# Supplementary Note: Stepwise Substitutions in a Nanobody Against a Listeria DUF1433 Domain-Containing Protein

The target was a DUF1433 domain-containing protein from Listeria. Every structure and every binding effect described here was inferred by computation; none was observed in an experiment.

Target sequence: MKHLENRALFNEQKEKVTLYLKHNIPDFKTVTFTNEEFNPIGISIDGYINTDKNLSFTAGKDVKIFSCSDELDKMFKEPRKGYDEILSGLKSYED

Starting nanobody, the first reference: EVQLVESGGGLVQAGGSLRLSCVASGISVSEGIFAWYRQPPGNERDWVATIARRGTDYADSVKGRFTVSRDNAKNTLYLQMNSLEPEDTATYYCWDNKSSIWGQGTLVTVSS

Structure prediction before any mutation:
Amino acid sequence: MKHLENRALFNEQKEKVTLYLKHNIPDFKTVTFTNEEFNPIGISIDGYINTDKNLSFTAGKDVKIFSCSDELDKMFKEPRKGYDEILSGLKSYED
Amino acid sequence: EVQLVESGGGLVQAGGSLRLSCVASGISVSEGIFAWYRQPPGNERDWVATIARRGTDYADSVKGRFTVSRDNAKNTLYLQMNSLEPEDTATYYCWDNKSSIWGQGTLVTVSS
């Protein structure tokens, strides 16, 4: 069932994007996803945070690539952690 | 109107290096996701690399040899190609995710 597999894949990726945003943005409140698609770069997921469409982003698979508006970029804490780094930290904490 | 113009292609010997440029207009390279593709003679376009505001990604065949980067002030993307092999011979294109626009391409020929 390709469309069911695609839905599950996109939902998994949206969860990864949400974790990435929560961890890296101290003022994070909500995320709204606006588009999801396969295209030449693979997976592309669009959205915005905190009900503000000016705080917009696009993310690739596993958040390996991430682009956003200047306004959203300013909200990130530094140094910014990648998704894999966040996962590693969470696993250590759970132990 | 979005336009992408590639340049910097040419003839280079195996083991050599070359830097390609992609000048964007009508869209900002700082906020977008962009990719480099290549089309070997008589073949389909193959993905090479992707660059975003945060992060880069590479095809396995070019990892460690190619580096994608950008200059926001010049609104330009770069592809630095090192340790070139004859199999890297292709027309190289840049691509914009938001508009789905392709550039016109620049030819790279790697001689053995």

## Step 1: Glu31Arg

Glu31Arg, in CDR1, left predicted binding about unchanged, and the reference stayed as it was. In the reference, the Glu31 side chain hydrogen-bonded to the backbone of target Asp70 and packed against target Ser69, although its negative charge lay close to that of Asp70. Arg31 instead formed a salt bridge with Asp70, and its backbone hydrogen-bonded to target Ser67. Elsewhere, binder Arg53 lost its backbone pairing with target Phe66, and binder Asn97 lost a hydrogen bond to target Ser44. The better charge match was probably offset by these losses.

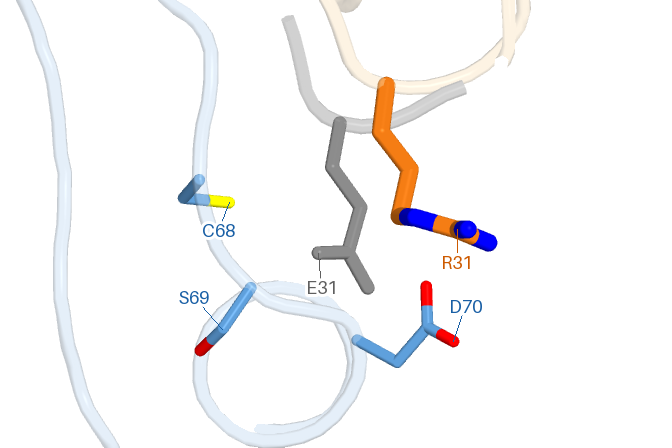
Close-up of Glu31Arg, with the old side chain in gray, the new one in orange, and target residues Cys68, Ser69 and Asp70 in blue. The close-ups each come from a single predicted structure, whose polar contacts are dashed; the text goes by what most predictions agree on, which may be fewer bonds.

## Step 2: Ser30Ile and Ile33His

The paired CDR1 substitutions Ser30Ile and Ile33His were predicted to impair binding, so neither was kept. Ser30 had made only slight contact with target Asp70, whereas Ile33 had packed against target Thr58, Ile65 and Ser67. The variant's placement was too uncertain for its new contacts to be read. Exchanging a greasy side chain for a polar one beside Ile65 may have contributed, but the two substitutions were not tested apart.

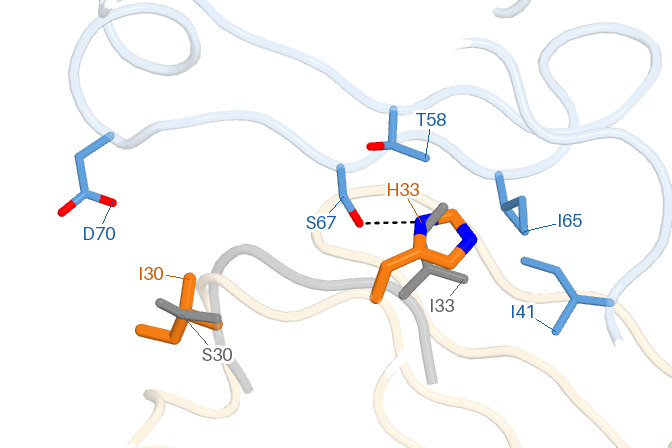
Close-up of Ser30Ile and Ile33His, with target residues Ile41, Thr58, Ile65, Ser67 and Asp70.

## Step 3: Arg54Phe

With Arg54Phe, in CDR2, the modelled interface improved, and this variant became the reference. Arg54 had formed salt bridges with target Asp73 and Glu78, but it also sat near the like-charged target Arg80. Phe54 gave up both salt bridges while keeping the backbone pairing with target Phe66 and the packing against Phe66 and Arg80. A plausible reason is that an aromatic ring suited this surface and removed the repulsion from Arg80.

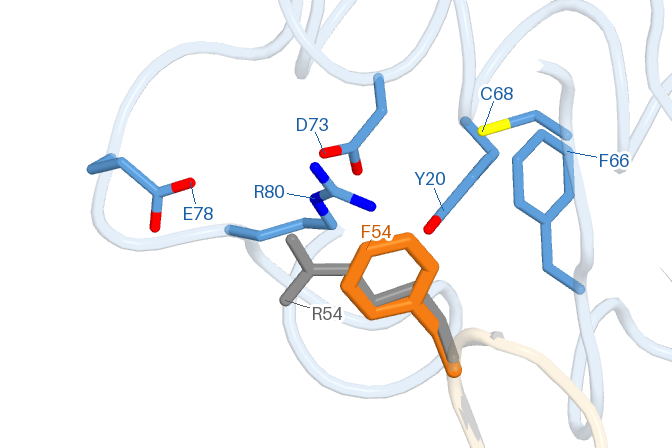
Close-up of Arg54Phe, with target residues Tyr20, Phe66, Cys68, Asp73, Glu78 and Arg80.

## Step 4: Ser30Gly and Arg53Ser

Ser30Gly in CDR1 and Arg53Ser in CDR2, introduced together, made computed binding go down sharply; the reference was retained. Ser30 had only grazed target Cys68 and Asp70. Arg53, by contrast, had formed salt bridges with target Asp70 and Asp73, hydrogen-bonded through its side chain to the backbone of Cys68, and packed against Ser67. Ser53 kept no more than slight contact with Phe66 and Ser67, and binder Glu31 also lost its contacts with Ser69 and Asp70. The loss of a long, positive side chain facing two acidic residues is the likelier cause, though the pair was not separated.

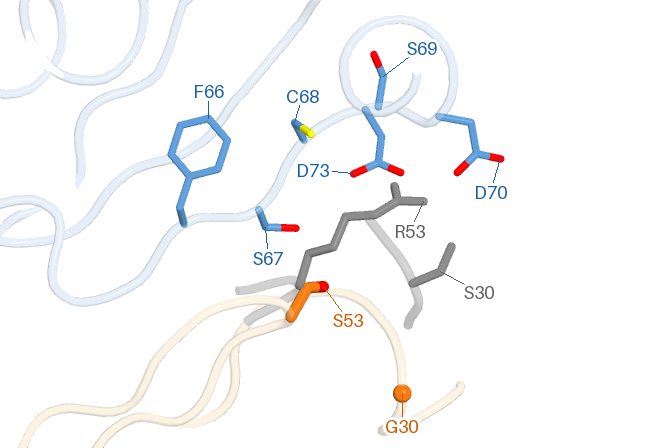
Close-up of Ser30Gly and Arg53Ser, with target residues Phe66, Ser67, Cys68, Ser69, Asp70 and Asp73.

## Step 5: Glu31Arg, Now Beside Phe54

Glu31Arg was tried again, this time in the reference carrying Phe54, and the modelled interface deteriorated greatly. The substitution was not carried forward. Glu31 had packed against target Cys68 and Ser69 and hydrogen-bonded through its side chain to the backbone of Asp70. Arg31 kept only a backbone hydrogen bond to Ser67, without the Asp70 salt bridge modelled in the first step. Binder Arg53 also lost its backbone pairing with Phe66 and its side-chain hydrogen bond to the Cys68 backbone. Arginine here may have been tolerable only when its charge was paired.

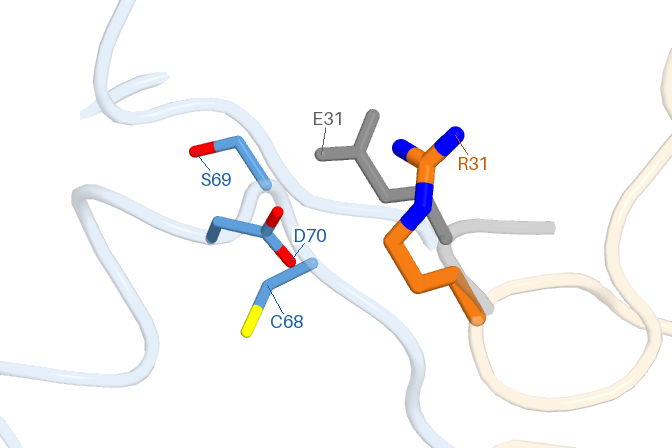
Close-up of Glu31Arg in the Phe54 reference, with target residues Cys68, Ser69 and Asp70.

## Step 6: Gly55Asp and Thr56Val

Together, Gly55Asp and Thr56Val in CDR2 were predicted to be harmless, with binding about level with the reference, which stayed in place. Gly55 and Thr56 had each made only slight contact with target Lys64 and Ile65. Asp55 gained a salt bridge with target Arg80, a side-chain hydrogen bond to the Phe66 backbone and packing against Ile65, while Val56 still made little contact. Losses nearby, including the backbone pairing of Arg53 with Phe66 and the packing of Ala52 on Ile65, may have cancelled the gain.

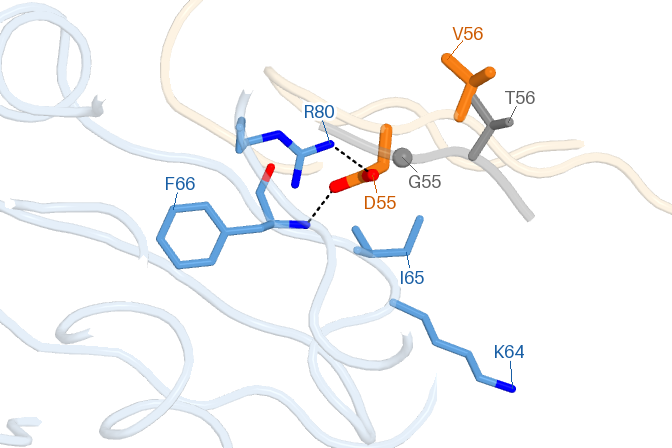
Close-up of Gly55Asp and Thr56Val, with target residues Lys64, Ile65, Phe66 and Arg80.

## Step 7: Phe54Asp

Phe54Asp was predicted to be harmful, and Phe54 stayed in the reference. Asp54 kept the backbone pairing with target Phe66 and some packing against it, and it gained a salt bridge with target Arg80. It lost the packing of the ring on Arg80. The new charge pair apparently did not make up for the missing aromatic surface.

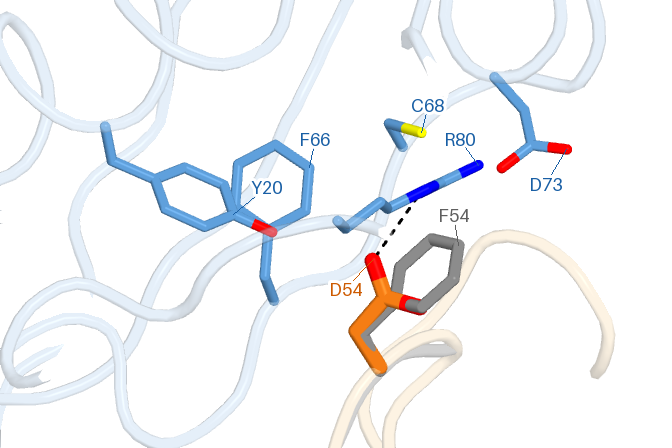
Close-up of Phe54Asp, with target residues Tyr20, Phe66, Cys68, Asp73 and Arg80.

## Step 8: Asp57Asn

Predicted binding was about unchanged by Asp57Asn, at the end of CDR2, and the reference was kept. Asp57 had packed against target Lys64 and formed a salt bridge with it; Asn57 held no steady contact with the target. Removing the negative charge removed the salt bridge, yet at little predicted cost, which suggests that this charge pair contributed little.

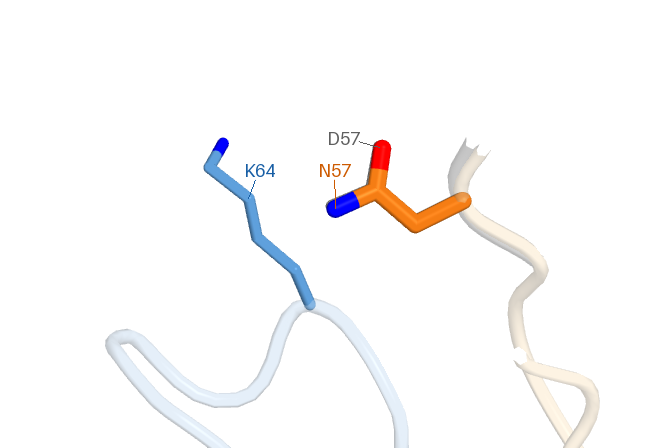
Close-up of Asp57Asn, with target residue Lys64.

## Step 9: Arg53Lys and Gly55Leu

Computed binding went down by a wide margin when Arg53Lys and Gly55Leu were combined in CDR2, and both were dropped. Arg53 had held salt bridges with target Asp70 and Asp73, whereas Gly55 had only skimmed Lys64 and Ile65. No reliable placement emerged for the variant, so its contacts cannot be compared. Lysine keeps the positive charge, so loss of charge alone does not account for the result; the bulk of Leu55 is one possible cause, but the substitutions were not tried singly.

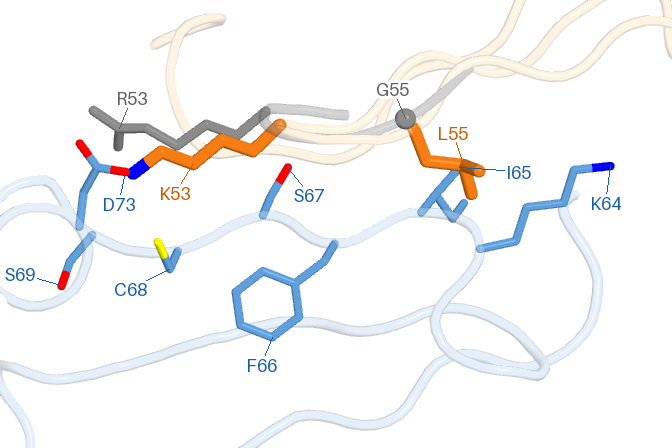
Arg53Lys and Gly55Leu laid onto the earlier design's pose, with target residues Lys64, Ile65, Phe66, Ser67, Cys68, Ser69 and Asp73.

## Step 10: Gly55Lys and Asp57Asn

Gly55Lys and Asp57Asn, again both in CDR2, were together predicted to impair binding severely, and the reference remained. Gly55 had lightly touched target Lys64 and Ile65, and Asp57 had paired with Lys64. The model gave no dependable position for the variant. Since Asp57Asn alone had been harmless, suspicion falls on Lys55, whose positive charge would have been introduced near that of Lys64, although an effect of the combination remains possible.

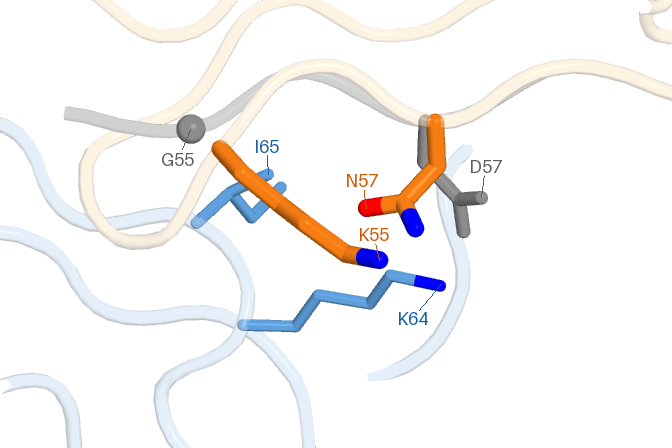
Gly55Lys and Asp57Asn laid onto the earlier design's pose, with target residues Lys64 and Ile65.

## Step 11: Ala52Val and Lys98His

The modelled interface deteriorated strongly with Ala52Val in CDR2 and Lys98His in CDR3, and neither was adopted. Ala52 had packed against target Ile65 and Phe66; Lys98 had no steady contact with the target. The variant could not be placed with confidence. Extra bulk at position 52 may have disturbed a close fit, but the pairing leaves this unproven.

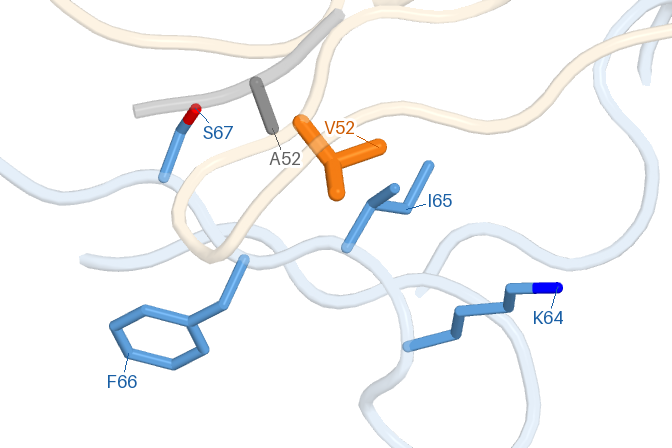
Ala52Val laid onto the earlier design's pose, with target residues Lys64, Ile65, Phe66 and Ser67.

## Step 12: Trp95Val

Trp95Val, in CDR3, reduced predicted binding, so Trp95 was retained. The tryptophan had packed against target Asn39, Pro40 and Ile41. Val95 made no steady contact with the target, and new packing of binder Thr50 on Ile41 did not compensate. The smaller side chain was probably unable to cover the surface that the large aromatic one had filled.

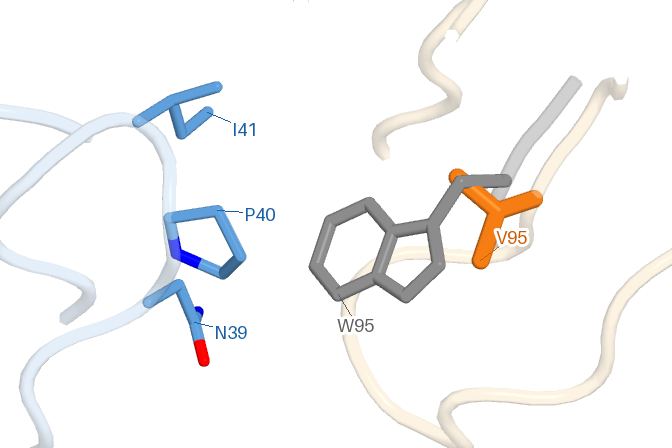
Close-up of Trp95Val, with target residues Asn39, Pro40 and Ile41.

## Step 13: Phe54Ile

Phe54Ile made computed binding go down, and the reference did not change. Ile54 preserved the backbone pairing with target Phe66 and the packing against it but lost the contact with target Arg80. Because isoleucine is also greasy, hydrophobicity alone was evidently not enough in the model; the size and aromatic character of phenylalanine seem to have mattered.

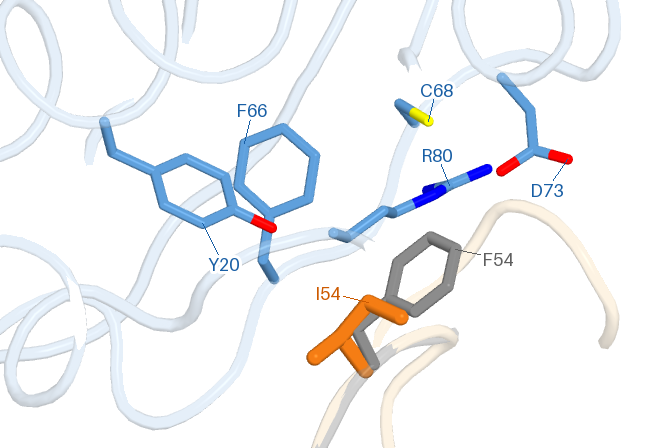
Close-up of Phe54Ile, with target residues Tyr20, Phe66, Cys68, Asp73 and Arg80.

## Step 14: Asn97Asp

Asn97Asp, in CDR3, was predicted to be harmful and was not kept. Asn97 had hydrogen-bonded to target Asn39 and Ser44 and packed against Ile41. Asp97 retained only the hydrogen bond to Asn39. The salt bridge between binder Asp57 and target Lys64 also disappeared, but its loss had been harmless in step 8. The side chains are similar in size, so the added negative charge is the likelier problem.

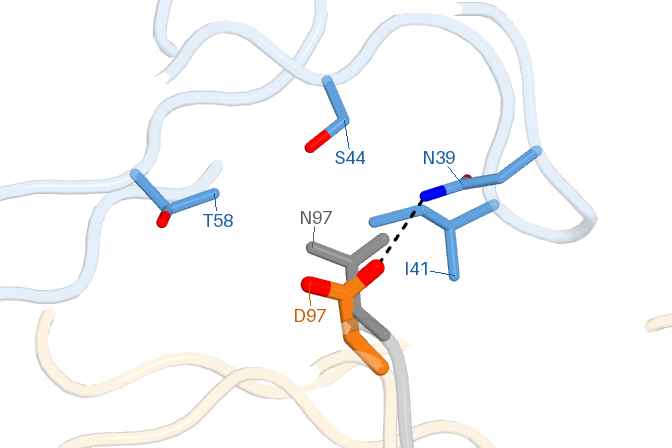
Close-up of Asn97Asp, with target residues Asn39, Ile41, Ser44 and Thr58.

## Step 15: Gly55Ser

Gly55Ser alone brought a large drop in predicted binding, and Gly55 stayed. The glycine had made only light contact with target Lys64 and Ile65, and the serine variant had no trustworthy placement. Those sparse contacts do not explain so large an effect. Even a small side chain may have been awkward here, although Asp55 had been tolerated alongside Val56.

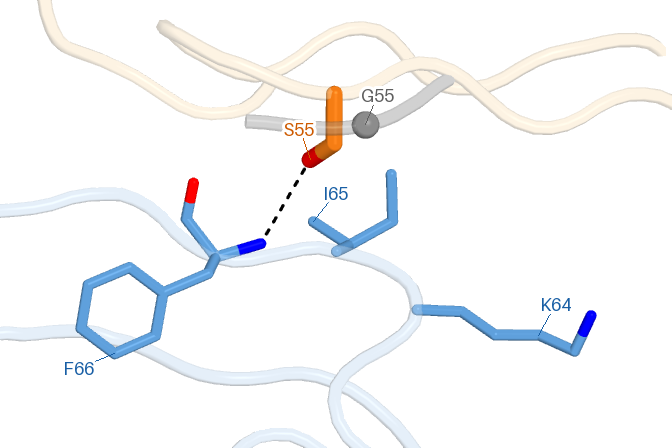
Close-up of Gly55Ser, with target residues Lys64, Ile65 and Phe66.

## Step 16: Asp57Ser

Asp57Ser was predicted to be harmless, leaving binding about where it was and the reference as before. The salt bridge and packing with target Lys64 were lost, and Ser57 only brushed Ile65. As with asparagine, a neutral polar side chain was tolerated, again suggesting that the contact with Lys64 was of minor value.

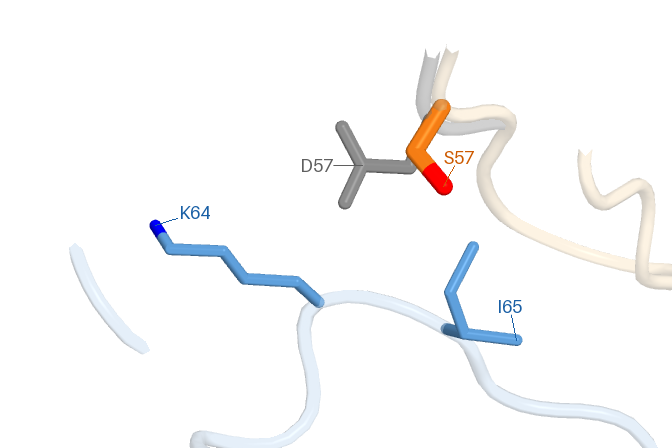
Close-up of Asp57Ser, with target residues Lys64 and Ile65.

## Step 17: Ile33Pro

Ile33Pro, in CDR1, was predicted to improve binding, and it was carried forward in a new reference. Ile33 had packed against target Thr58 and Ile65; Pro33 kept both contacts and added Ile41 and Ser67. Binder Thr50 also gained packing on Ile41, Phe54 on Asp73 and Trp102 on Pro40. Glu31 lost its contacts with Ser69 and the Asp70 backbone, apparently at no net cost. Proline's compact, nonpolar side chain seems to have suited this largely greasy patch.

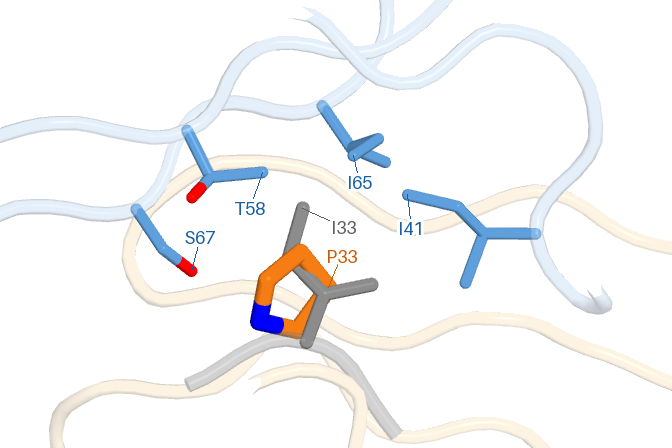
Close-up of Ile33Pro, with target residues Ile41, Thr58, Ile65 and Ser67.

## Step 18: Glu31Leu and Phe54Tyr

With Glu31Leu in CDR1 and Phe54Tyr in CDR2, predicted binding was improved, and both entered the reference. Leu31 kept the backbone hydrogen bond to target Ser67 while removing a negative charge near Asp70. Tyr54 kept the aromatic packing on Asp73 and Arg80, packed against Phe66 as well, and added a hydrogen bond to Asp73. Less repulsion and an added polar contact could both have helped, but their shares cannot be separated.

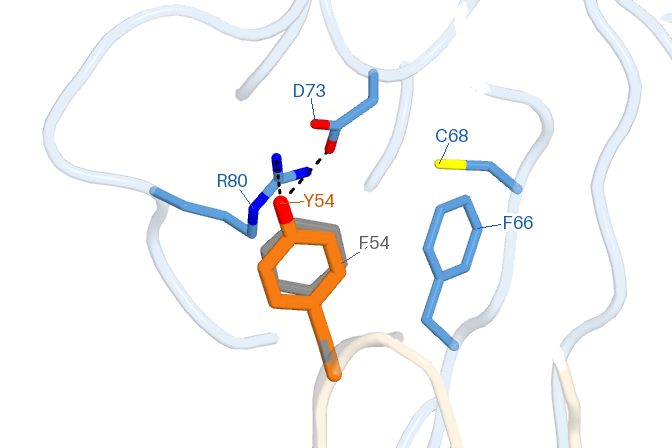
Close-up of Phe54Tyr, with target residues Phe66, Cys68, Asp73 and Arg80.

## Step 19: Asn97Ser

Asn97Ser was predicted to impair binding, and the reference was left as it stood. Asn97 was by then only in light contact with target Asn39, Ile41, Ser44 and Thr58, and Ser97 made no steady contact at all. The shorter side chain probably reached too little of this surface.

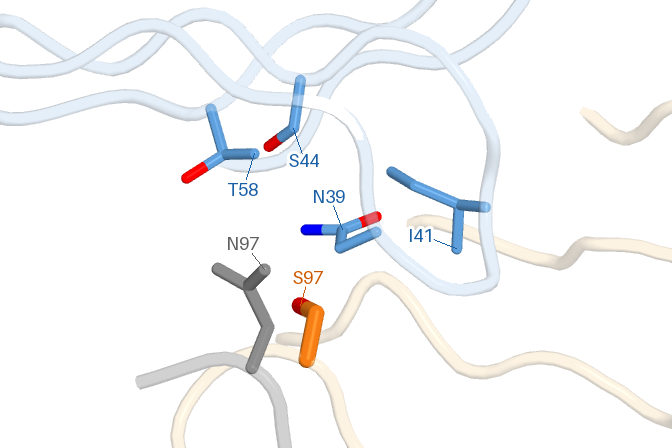
Close-up of Asn97Ser, with target residues Asn39, Ile41, Ser44 and Thr58.

## The Final Design

The best design overall was the one from step 18, which carried Glu31Leu, Ile33Pro and Arg54Tyr relative to the start. Its predicted binding was far better than that of the starting nanobody, and its interface was modelled with confidence.

Final nanobody: EVQLVESGGGLVQAGGSLRLSCVASGISVSLGPFAWYRQPPGNERDWVATIARYGTDYADSVKGRFTVSRDNAKNTLYLQMNSLEPEDTATYYCWDNKSSIWGQGTLVTVSS

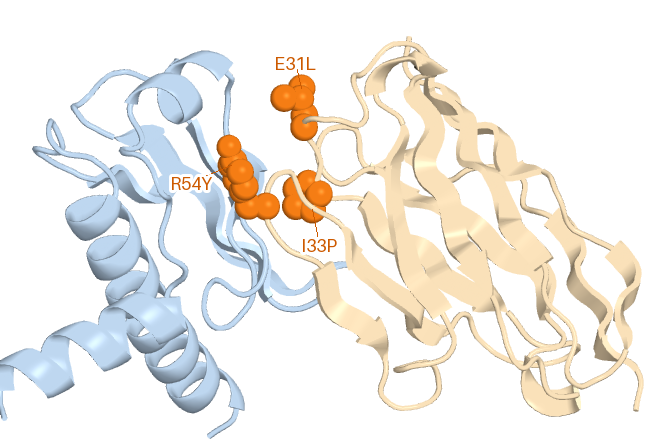
The whole final complex, with the target in pale blue, the binder in pale orange, and the side chains that differ from the start as orange spheres.

## What This Target Wants from a Binder

The predictions favored a large aromatic side chain at position 54, against target Phe66 and Arg80. Phenylalanine surpassed arginine, aspartate and isoleucine there; tyrosine was part of a further improvement but was never isolated from Glu31Leu. At position 95, tryptophan was favored over valine for covering Asn39, Pro40 and Ile41. Position 33 favored compact, nonpolar proline over isoleucine, while histidine was tested only in a harmful pair.

Arg53 faced the acidic pair Asp70 and Asp73 and is best kept, since both variants that replaced it fared much worse, though each also carried a second substitution. Asn97 was favored over aspartate and serine. At position 31, arginine ranged from neutral to strongly harmful depending on the reference, and leucine appeared only within a favorable pair.

Gly55 is best left alone: serine was strongly harmful by itself, and leucine and lysine were harmful in pairs, although aspartate was tolerated with Val56. Ala52 also merits caution, on the weaker evidence of one pair. Position 57 offered more freedom, as asparagine and serine each cost little despite losing the salt bridge with Lys64. Overall, the predictions favored aromatic and compact nonpolar packing, with positive charge directed at Asp70 and Asp73, and gave less weight to a salt bridge merely because one could form.